Redesigning a minibinder against a bacterial calcium-binding protein

The binder covers a surface of this bacterial calcium-binding protein built mostly from loops and helices, where hydrophobic patches lie among charged side chains. It is a 63-residue minibinder that faces the target with two of its three helices. All structures and shifts in binding described here come from computation, not experiment.

Target sequence: MRILFTIAHFFNPEGSGKHGSLRKDPQTRRIALTTCLTALRALYAKSQYIIDISRYQAIPANQSHSHDIDIIVCTTKGFHLLSQIPLSSDFLMHHSTNVEPMLLGFECQEVMKSCLGKYDYYCYLEDDLILHDPWLFVKLNWFNHHTGNGNLLQPNRYEISPLGAVPKAYIDGDLKPEITAKFQNIREQYQLKGKIMEKVIAFHRTLNPHSGCYFLNAEQMKEWASKPYFLDRDTSFIGPLESAATLGIMRTFKIYKPAAADASFLEIQHFGTTFLSLIDNQIPLLQKQVSTQDKTESKTKNQEEKEVKTENNPEKK

Starting binder: MSEAARTYLEEQVRLFVKFLKKNKKGMDPDEMEYSLFRFAQFMADQGFDREEVMELLRRELAK

Here is the predicted structure of the unmutated complex.
């Protein structure tokens, strides 16, 4: 296939590109961007090899799921790190703009529109998302073939850390139904199921269709580009960033994610620990509360049984 | 933080609040709080202090 990746990349260097209290962030942001971009070529580009030790040869590998890829990095106002990452001249194309940083994701949509008819897939990623799944497009093709191009499969976005209360969390959990109700109806075709490797995977309509990315086949991209709201730059879903990544596709397609029990079937890493660090601080663990409730419920049930045997006492707790 | 970084932060806060006020009619209070949190993370990812960004957002919204 021919695959277009459009990346919204922004970094405002303080004066000479340094932040006094945040010196780790410039290095961290370079690592995130380099990891994001390197993963796209390593996972999906041609020129993948096996070292044949017996013949001292590199032989082709992964041809069943490697593609011709183009990477376009969109930037604005010269605020970027592209000069600070070691890339070959043919690694990516740089698209400079002059828009406000929060609106940069809409410029990626302009790029995709200008490329209509040239690709089999049109992809958007925020610059801190890391793909690890070499089978992503195989899974997307499988989903689209069986369910139709009116349905869009989105990954569950996660963070990981060796620190804090839990090692991994998915960061785009359910929003209140009223937040998306003006853009989608999740009761319409709520669940789809597929079977792969003897496992049944459920896919649900989502109360939070945001993933900071999307991967549209040519038919899906053409359908969205035909809509009167395409490139209207509506910022009314959460804010400008979420609107650029999610609002247009949410209005156009029935968005599905792998259900919580199998969330990792299609997933993408968000670099860092910003949301994961909120767990057991600002956001309590549900399992911790459920375990306390289960213990209380069991204790109440046992006390009721004793009271019924001995006297007529009302349940208390 | 440099004067240029401070000016940039204040401009981004004003712009973001302008987007919120444009969409304020019909916005759920919890959606607004989540939107402020997401913007504060966007600024924190650029090296700004998240709590300072939240304070500036609240001040700007009060205008």
């Amino acid at each position: 296939m021919r695959i277009l990746f459009t990346i919204a990349h922004f970094f405002n260097p303080e004066g000479s590109g340094k932040h006094g209290s945040l010196r780790k962030d410039p290095q961290t942001r370079r690592i995130a961007l380099t990891t994001c971009l390197t993963a796209l070529r390593a996972l999906y580009a041609k020129s993948q090899y096996i070292i044949d030790i017996s013949r001292y040869q590199a032989i082709p590998a992964n041809q069943s799921h490697s593609h011709d890829i183009d990477i376009i990095v969109c930037t604005t106002k010269g605020f970027h790190l592209l000069s600070q990452i070691p890339l070959s001249s043919d690694f990516l194309m740089h698209h400079s703009t002059n828009v406000e940083p929060m609106l940069l994701g809409f410029e990626c949509q302009e790029v995709m529109k200008s490329c209509l008819g040239k690709y089999d897939y049109y992809c958007y990623l925020e610059d801190d998302l890391i793909l690890h799944d070499p089978w992503l497009f195989v899974k997307l093709n499988w989903f689209n073939h069986h369910t139709g191009n009116g349905n869009l499969l989105q990954p569950n976005r996660y963070e990981i850390s060796p620190l804090g209360a839990v090692p991994k969390a998915y960061i785009d959990g359910d929003l209140k139904p009223e937040i998306t109700a003006k853009f989608q109806n999740i009761r319409e075709q709520y669940q789809l199921k597929g079977k792969i490797m003897e496992k049944v995977i459920a896919f649900h309509r989502t109360l939070n269709p945001h993933s900071g990315c999307y991967f549209l086949n040519a038919e899906q991209m053409k359908e969205w580009a035909s809509k009167p709201y395409f490139l209207d730059r509506d910022t009314s879903f959460i804010g400008p960033l979420e609107s650029a990544a999610t609002l247009g596709i949410m209005r156009t397609f029935k968005i599905y994610k792998p259900a919580a029990a199998d969330a990792s079937f299609l997933e993408i890493q968000h670099f860092g620990t910003t949301f994961l660090s909120l767990i057991d601080n600002q956001i309590p663990l549900l399992q911790k509360q459920v375990s306390t409730q289960d213990k209380t419920e069991s204790k109440t049930k046992n006390q009721e049984e004793k009271e019924v045997k001995t006297e007529n006492n009302p349940e208390k707790k | 933080m440099s004067e240029a970084a401070r000016t940039y932060l204040e401009e981004q806060v004003r712009l973001f609040v302008k987007f919120l006020k444009k969409n304020k009619k019909g916005m759920d209070p919890d959606e607004m709080e989540y939107s402020l949190f997401r913007f504060a993370q966007f600024m924190a990812d650029q090296g700004f202090d998240r709590e300072e960004v939240m304070e500036l957002l609240r001040r700007e919204l009060a205008k």

Each variant is compared with its parent, the best design so far. Changes are always in the binder, and target residues are marked as such.

1. What do Q12M, G26K, R38M and Q41M do together? Result: The variant is predicted to bind more tightly and becomes the parent. Arg38 pairs with target Glu242 but sits near the positive target Arg157; Met38 instead lies against target Ile238 and Phe275. Met41 extends its reach to target Phe275 and Leu278, Met12 trades a hydrogen bond with target Glu100 for contact with target Met102, and Lys26 adds a backbone hydrogen bond to target Lys182. Better hydrophobic coverage may contribute, though no change is isolated.

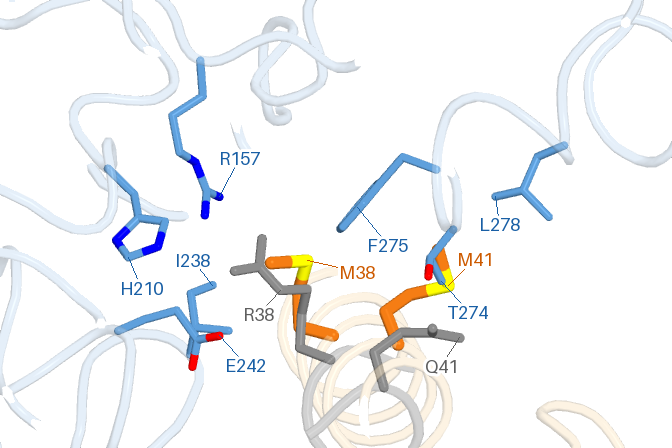
R38M and Q41M near target Arg157, Glu242 and Phe275, with old side chains gray, new ones orange and target residues blue. Only one of the repeated predictions is pictured each time, with dashes for its possible hydrogen bonds; the text counts only contacts that most of the models share.

2. How does the binder fare with K26D, D30N, F37Q and F48K? Result: The predicted effect is strongly negative, and no reliable complex emerges. In the parent, Asp30 forms a salt bridge with target Lys176, Phe37 covers target Phe275 and Leu278, and Phe48 rests on target Gly15. Removing that charge and both rings may be too costly.

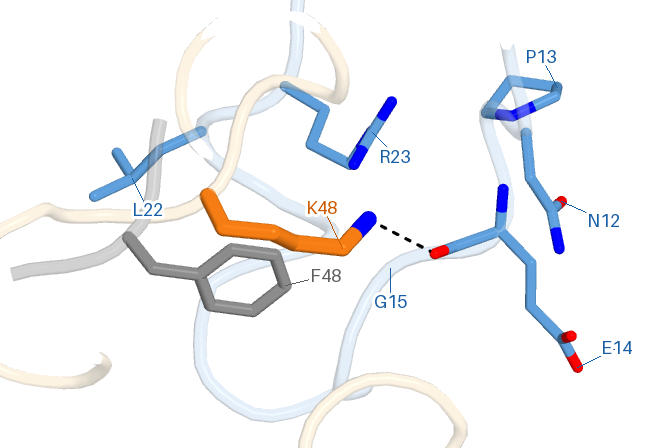
F48K near target Asn12, Glu14 and Gly15.

3. What follows from A5P, S35D, F48N and E52D? Result: By the model, the variant is far less likely to bind, and its placement is uncertain. Possible causes include a charge where Ser35 meets the hydrophobic target Ile238, a proline in the first helix, and the loss of Phe48.

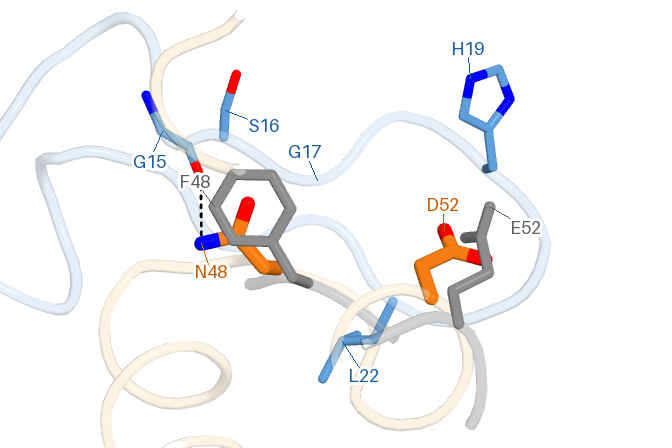
F48N and E52D, with target Gly15, Ser16 and His19.

4. What about N23H, F37R, D45M and E52A? Result: This variant is predicted to bind much more weakly, with no dependable structure to inspect. The parent's Asn23 hydrogen-bonds to target Thr235, and its Asp45 to target His270 and Thr274. These bonds are probably disrupted, while Arg37 brings charge to a hydrophobic patch.

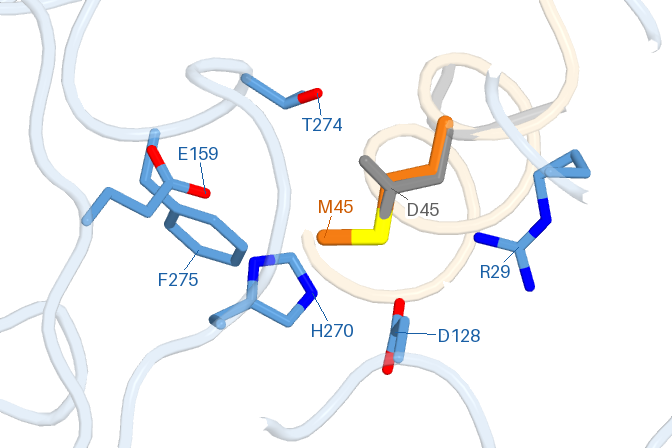
D45M overlaid on the parent's pose, near target Asp128, His270 and Thr274.

5. What is the effect of D28A with S35G? Result: The variant is predicted to bind far more tightly and is carried forward. In the binder's loop, Asp28 sits near the negative target Glu178, whereas Ala28 nestles against target Glu178 and Ile179. Gly35 gives up serine's hydrogen bond to the backbone of target Ile238. Relief of repulsion is a plausible explanation, but the glycine may also contribute.

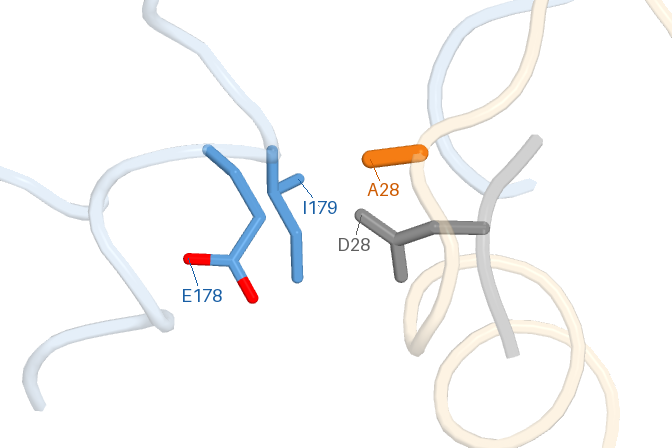
D28A beside target Glu178 and Ile179.

6. How do E31M and G35A compare with the parent? Result: Predicted binding is about the same, so the parent stays. Met31 loses the hydrogen bond to the backbone of target Ile238 but still touches that residue and adds target Phe237. Ala35 also meets target Ile238, so added packing may offset the lost bond.

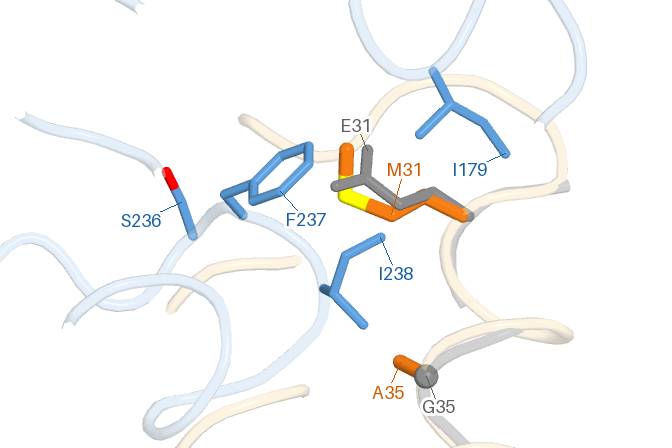
E31M and G35A near target Ile179, Phe237 and Ile238.

7. What happens with A5G, D30S, F37M and R58K? Result: The predicted effect is roughly neutral, and nothing is kept. Ser30 exchanges the salt bridge with target Lys176 for hydrogen bonds to target Glu178, and Gly5 bonds to target Glu14, backbone to backbone. These gains may balance Met37 leaving target Phe275 and Leu278. Position 58 makes no lasting contact.

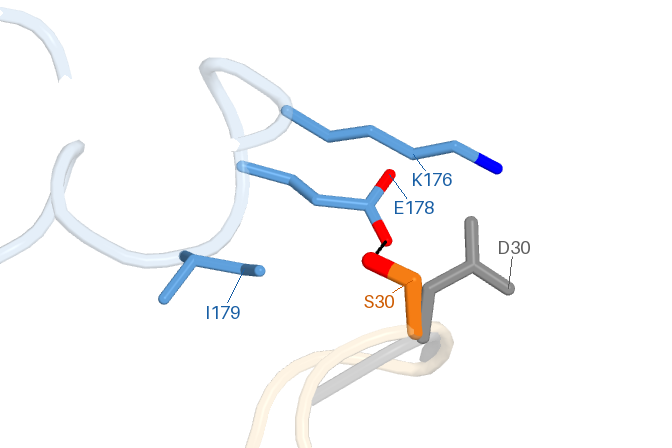
D30S beside target Lys176 and Glu178.

8. What does pairing L15V with F42W do? Result: The predicted effect is positive, making this the new parent. Trp42 keeps phenylalanine's contact with target Leu241 and also reaches target Met102. Val15 stays on target Met102 but leaves target Glu100, while Met12 slips off target Met102. The smaller valine may make room for the larger ring, though neither is tried alone.

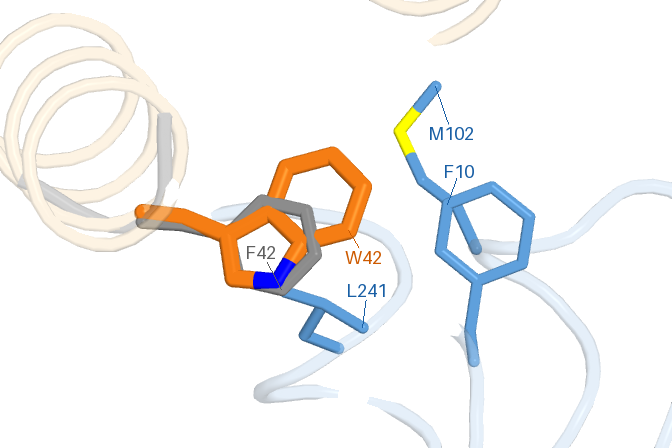
F42W near target Phe10, Met102 and Leu241.

9. How does the binder respond to E31Y and Y34P? Result: It is predicted to bind more weakly. Tyr31 loses glutamate's hold on target Ile179 and Ile238, and Pro34 touches target Ile179 in place of target Leu175 and Ile238. Proline, which lacks a backbone amide hydrogen, may also distort the second helix.

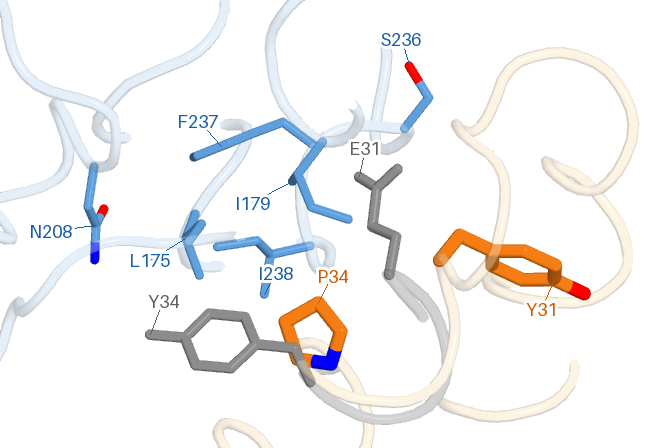
Y34P and E31Y near target Leu175, Ile179 and Ile238.

10. What comes of N23Q with E31A? Result: The variant is less likely to bind, by the model. Gln23 touches target Thr235 without asparagine's hydrogen bonds, perhaps because it is too long. Ala31 keeps target Ile179 but loses target Ile238. Either loss could matter.

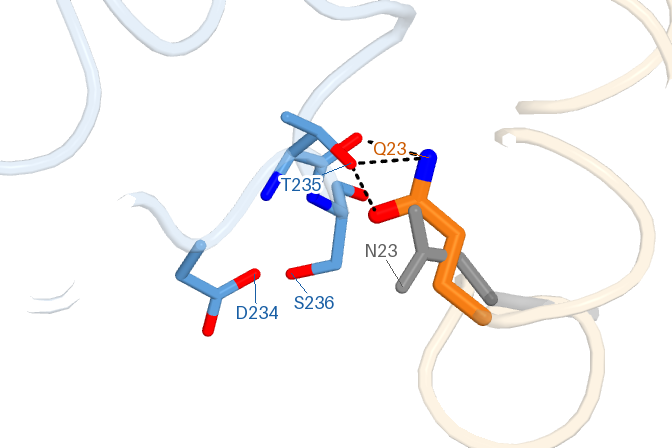
N23Q beside target Asp234, Thr235 and Ser236.

11. Where do F39M and G47A leave the design? Result: Predicted binding hardly moves, and the parent is retained. Met39 contacts target Met102 as phenylalanine does, and Ala47, like glycine, only grazes target Gly17 and Lys18.

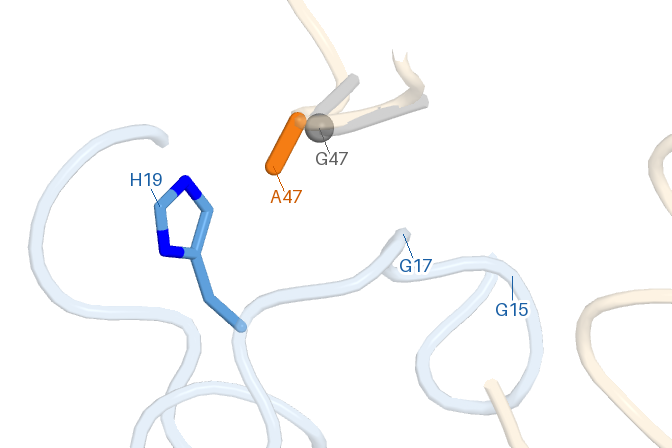
G47A near target Gly15, Gly17 and His19.

12. What do M27I and Y34M do? Result: The predicted effect is large and negative. Ile27 loses methionine's contact with target Ile238, and neighbouring Ala28 comes away from target Glu178 and Ile179. Met34 keeps tyrosine's partners, and Glu31 even gains a salt bridge to target Lys182. The contacts suggest a disturbed binder loop, although losing the ring may also count.

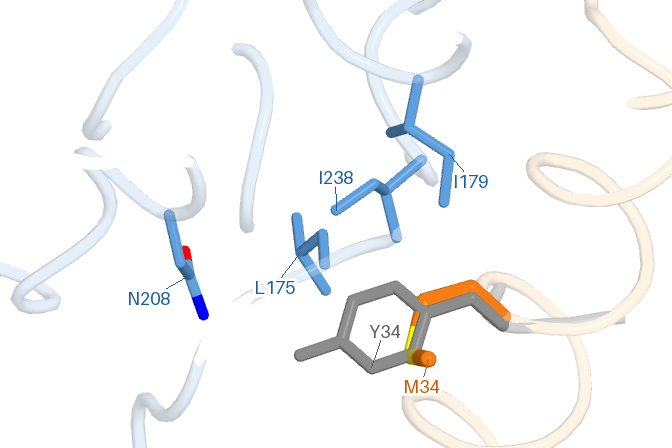
Y34M near target Leu175 and Ile238.

13. How do Y8I, K26M, R50M and E52D fare? Result: The variant is predicted to bind more weakly. Tyr8 spreads across target Phe10, Asn12, Glu14 and Gly15, while Ile8 meets only target Asn12 and Phe79. Met26 keeps its backbone hydrogen bond but lacks lysine's salt bridge to target Asp234. Positions 50 and 52 scarcely engage the target, making them less likely causes.

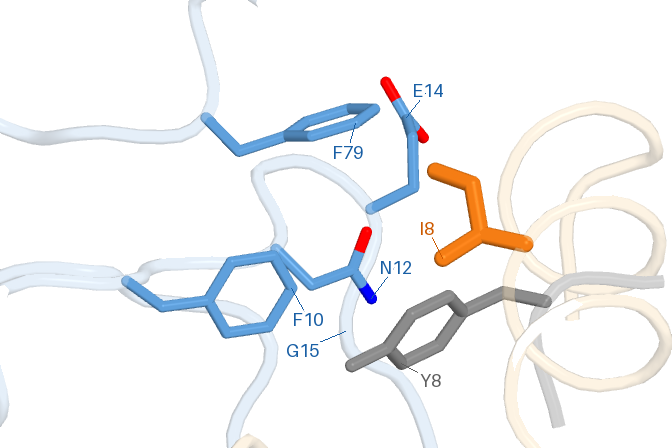
Y8I near target Phe10, Asn12 and Phe79.

14. What is the outcome of G35F with F48L? Result: By the model, binding is much less likely, and no trustworthy arrangement is found. Phenylalanine may not fit where Gly35 skims target Ile238, and leucine may not replace the flat ring of Phe48 against target Gly15.

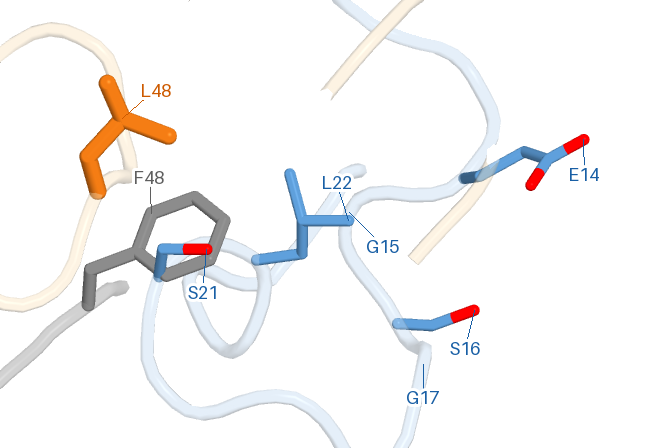
F48L near target Glu14, Gly15 and Ser16.

15. What follows from A5Y, N23A, K26L and F37L? Result: The variant is predicted to bind far more weakly. Tyr5 gains contact with target Lys18, but Ala23 loses the hydrogen bonds to target Thr235, Leu26 the salt bridge to target Asp234, and Leu37 the contact with target Phe275 and Leu278. Variant 7 tolerates that last loss, so the missing polar bonds seem likelier causes.

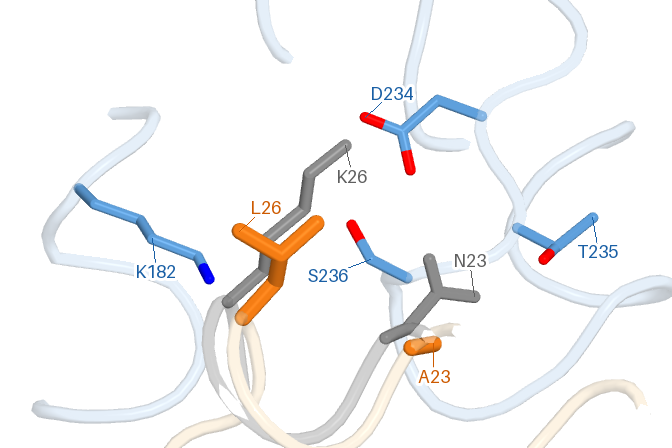
K26L and N23A near target Lys182, Asp234 and Thr235.

16. What happens with E31N and Q46M? Result: Predicted binding is essentially unchanged, and the parent stands. Asn31 leaves target Ile179 but preserves the hydrogen bond to the backbone of target Ile238, suggesting that this position needs no charge. Met46 settles against target Arg29 without evident benefit.

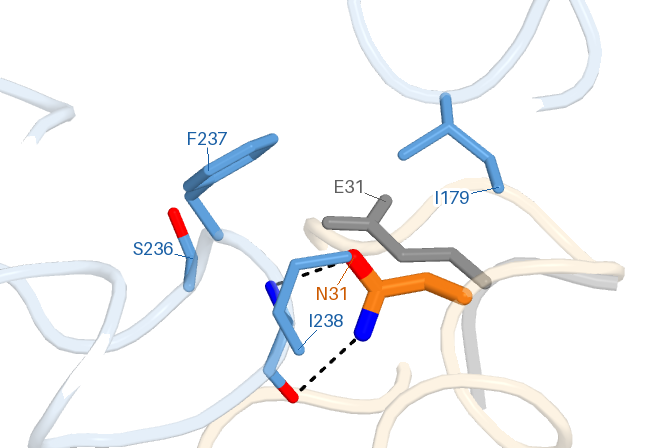
E31N near target Ile179 and Ile238.

The best design overall is variant 8, which carries Q12M, L15V, G26K, D28A, S35G, R38M, Q41M and F42W. It is predicted to bind far more tightly than the start, with a confidently modelled interface.

Final binder: MSEAARTYLEEMVRVFVKFLKKNKKKMAPDEMEYGLFMFAMWMADQGFDREEVMELLRRELAK

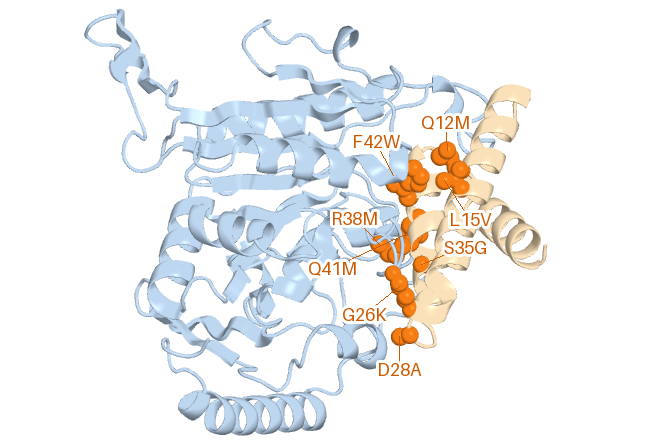
The final complex, with the target pale blue, the binder pale orange and side chains that differ from the start as orange spheres.

The predictions favor a broad hydrophobic face on the binder. Val15, Phe16, Phe19, Phe39 and Trp42 cover the patch formed by target Met102, Leu103, Pro240 and Leu241, while Met38 and Met41 cover target Phe275. Met27, Tyr34 and residue 31 surround target Ile238; glutamate, methionine and asparagine at 31 all keep that contact and appear acceptable. Around this face, the favored pattern is aromatic rings at 8 and 48, a hydrogen-bonding asparagine at 23, a lysine at 26 near target Asp234, and small, uncharged residues at 28 and 35.

The predictions argue against a negative charge at 28, bulk or charge at 35, proline in the contacting helices, and replacing Asn23, Tyr34 or Phe48. Because every variant combines changes, each of these preferences remains an inference.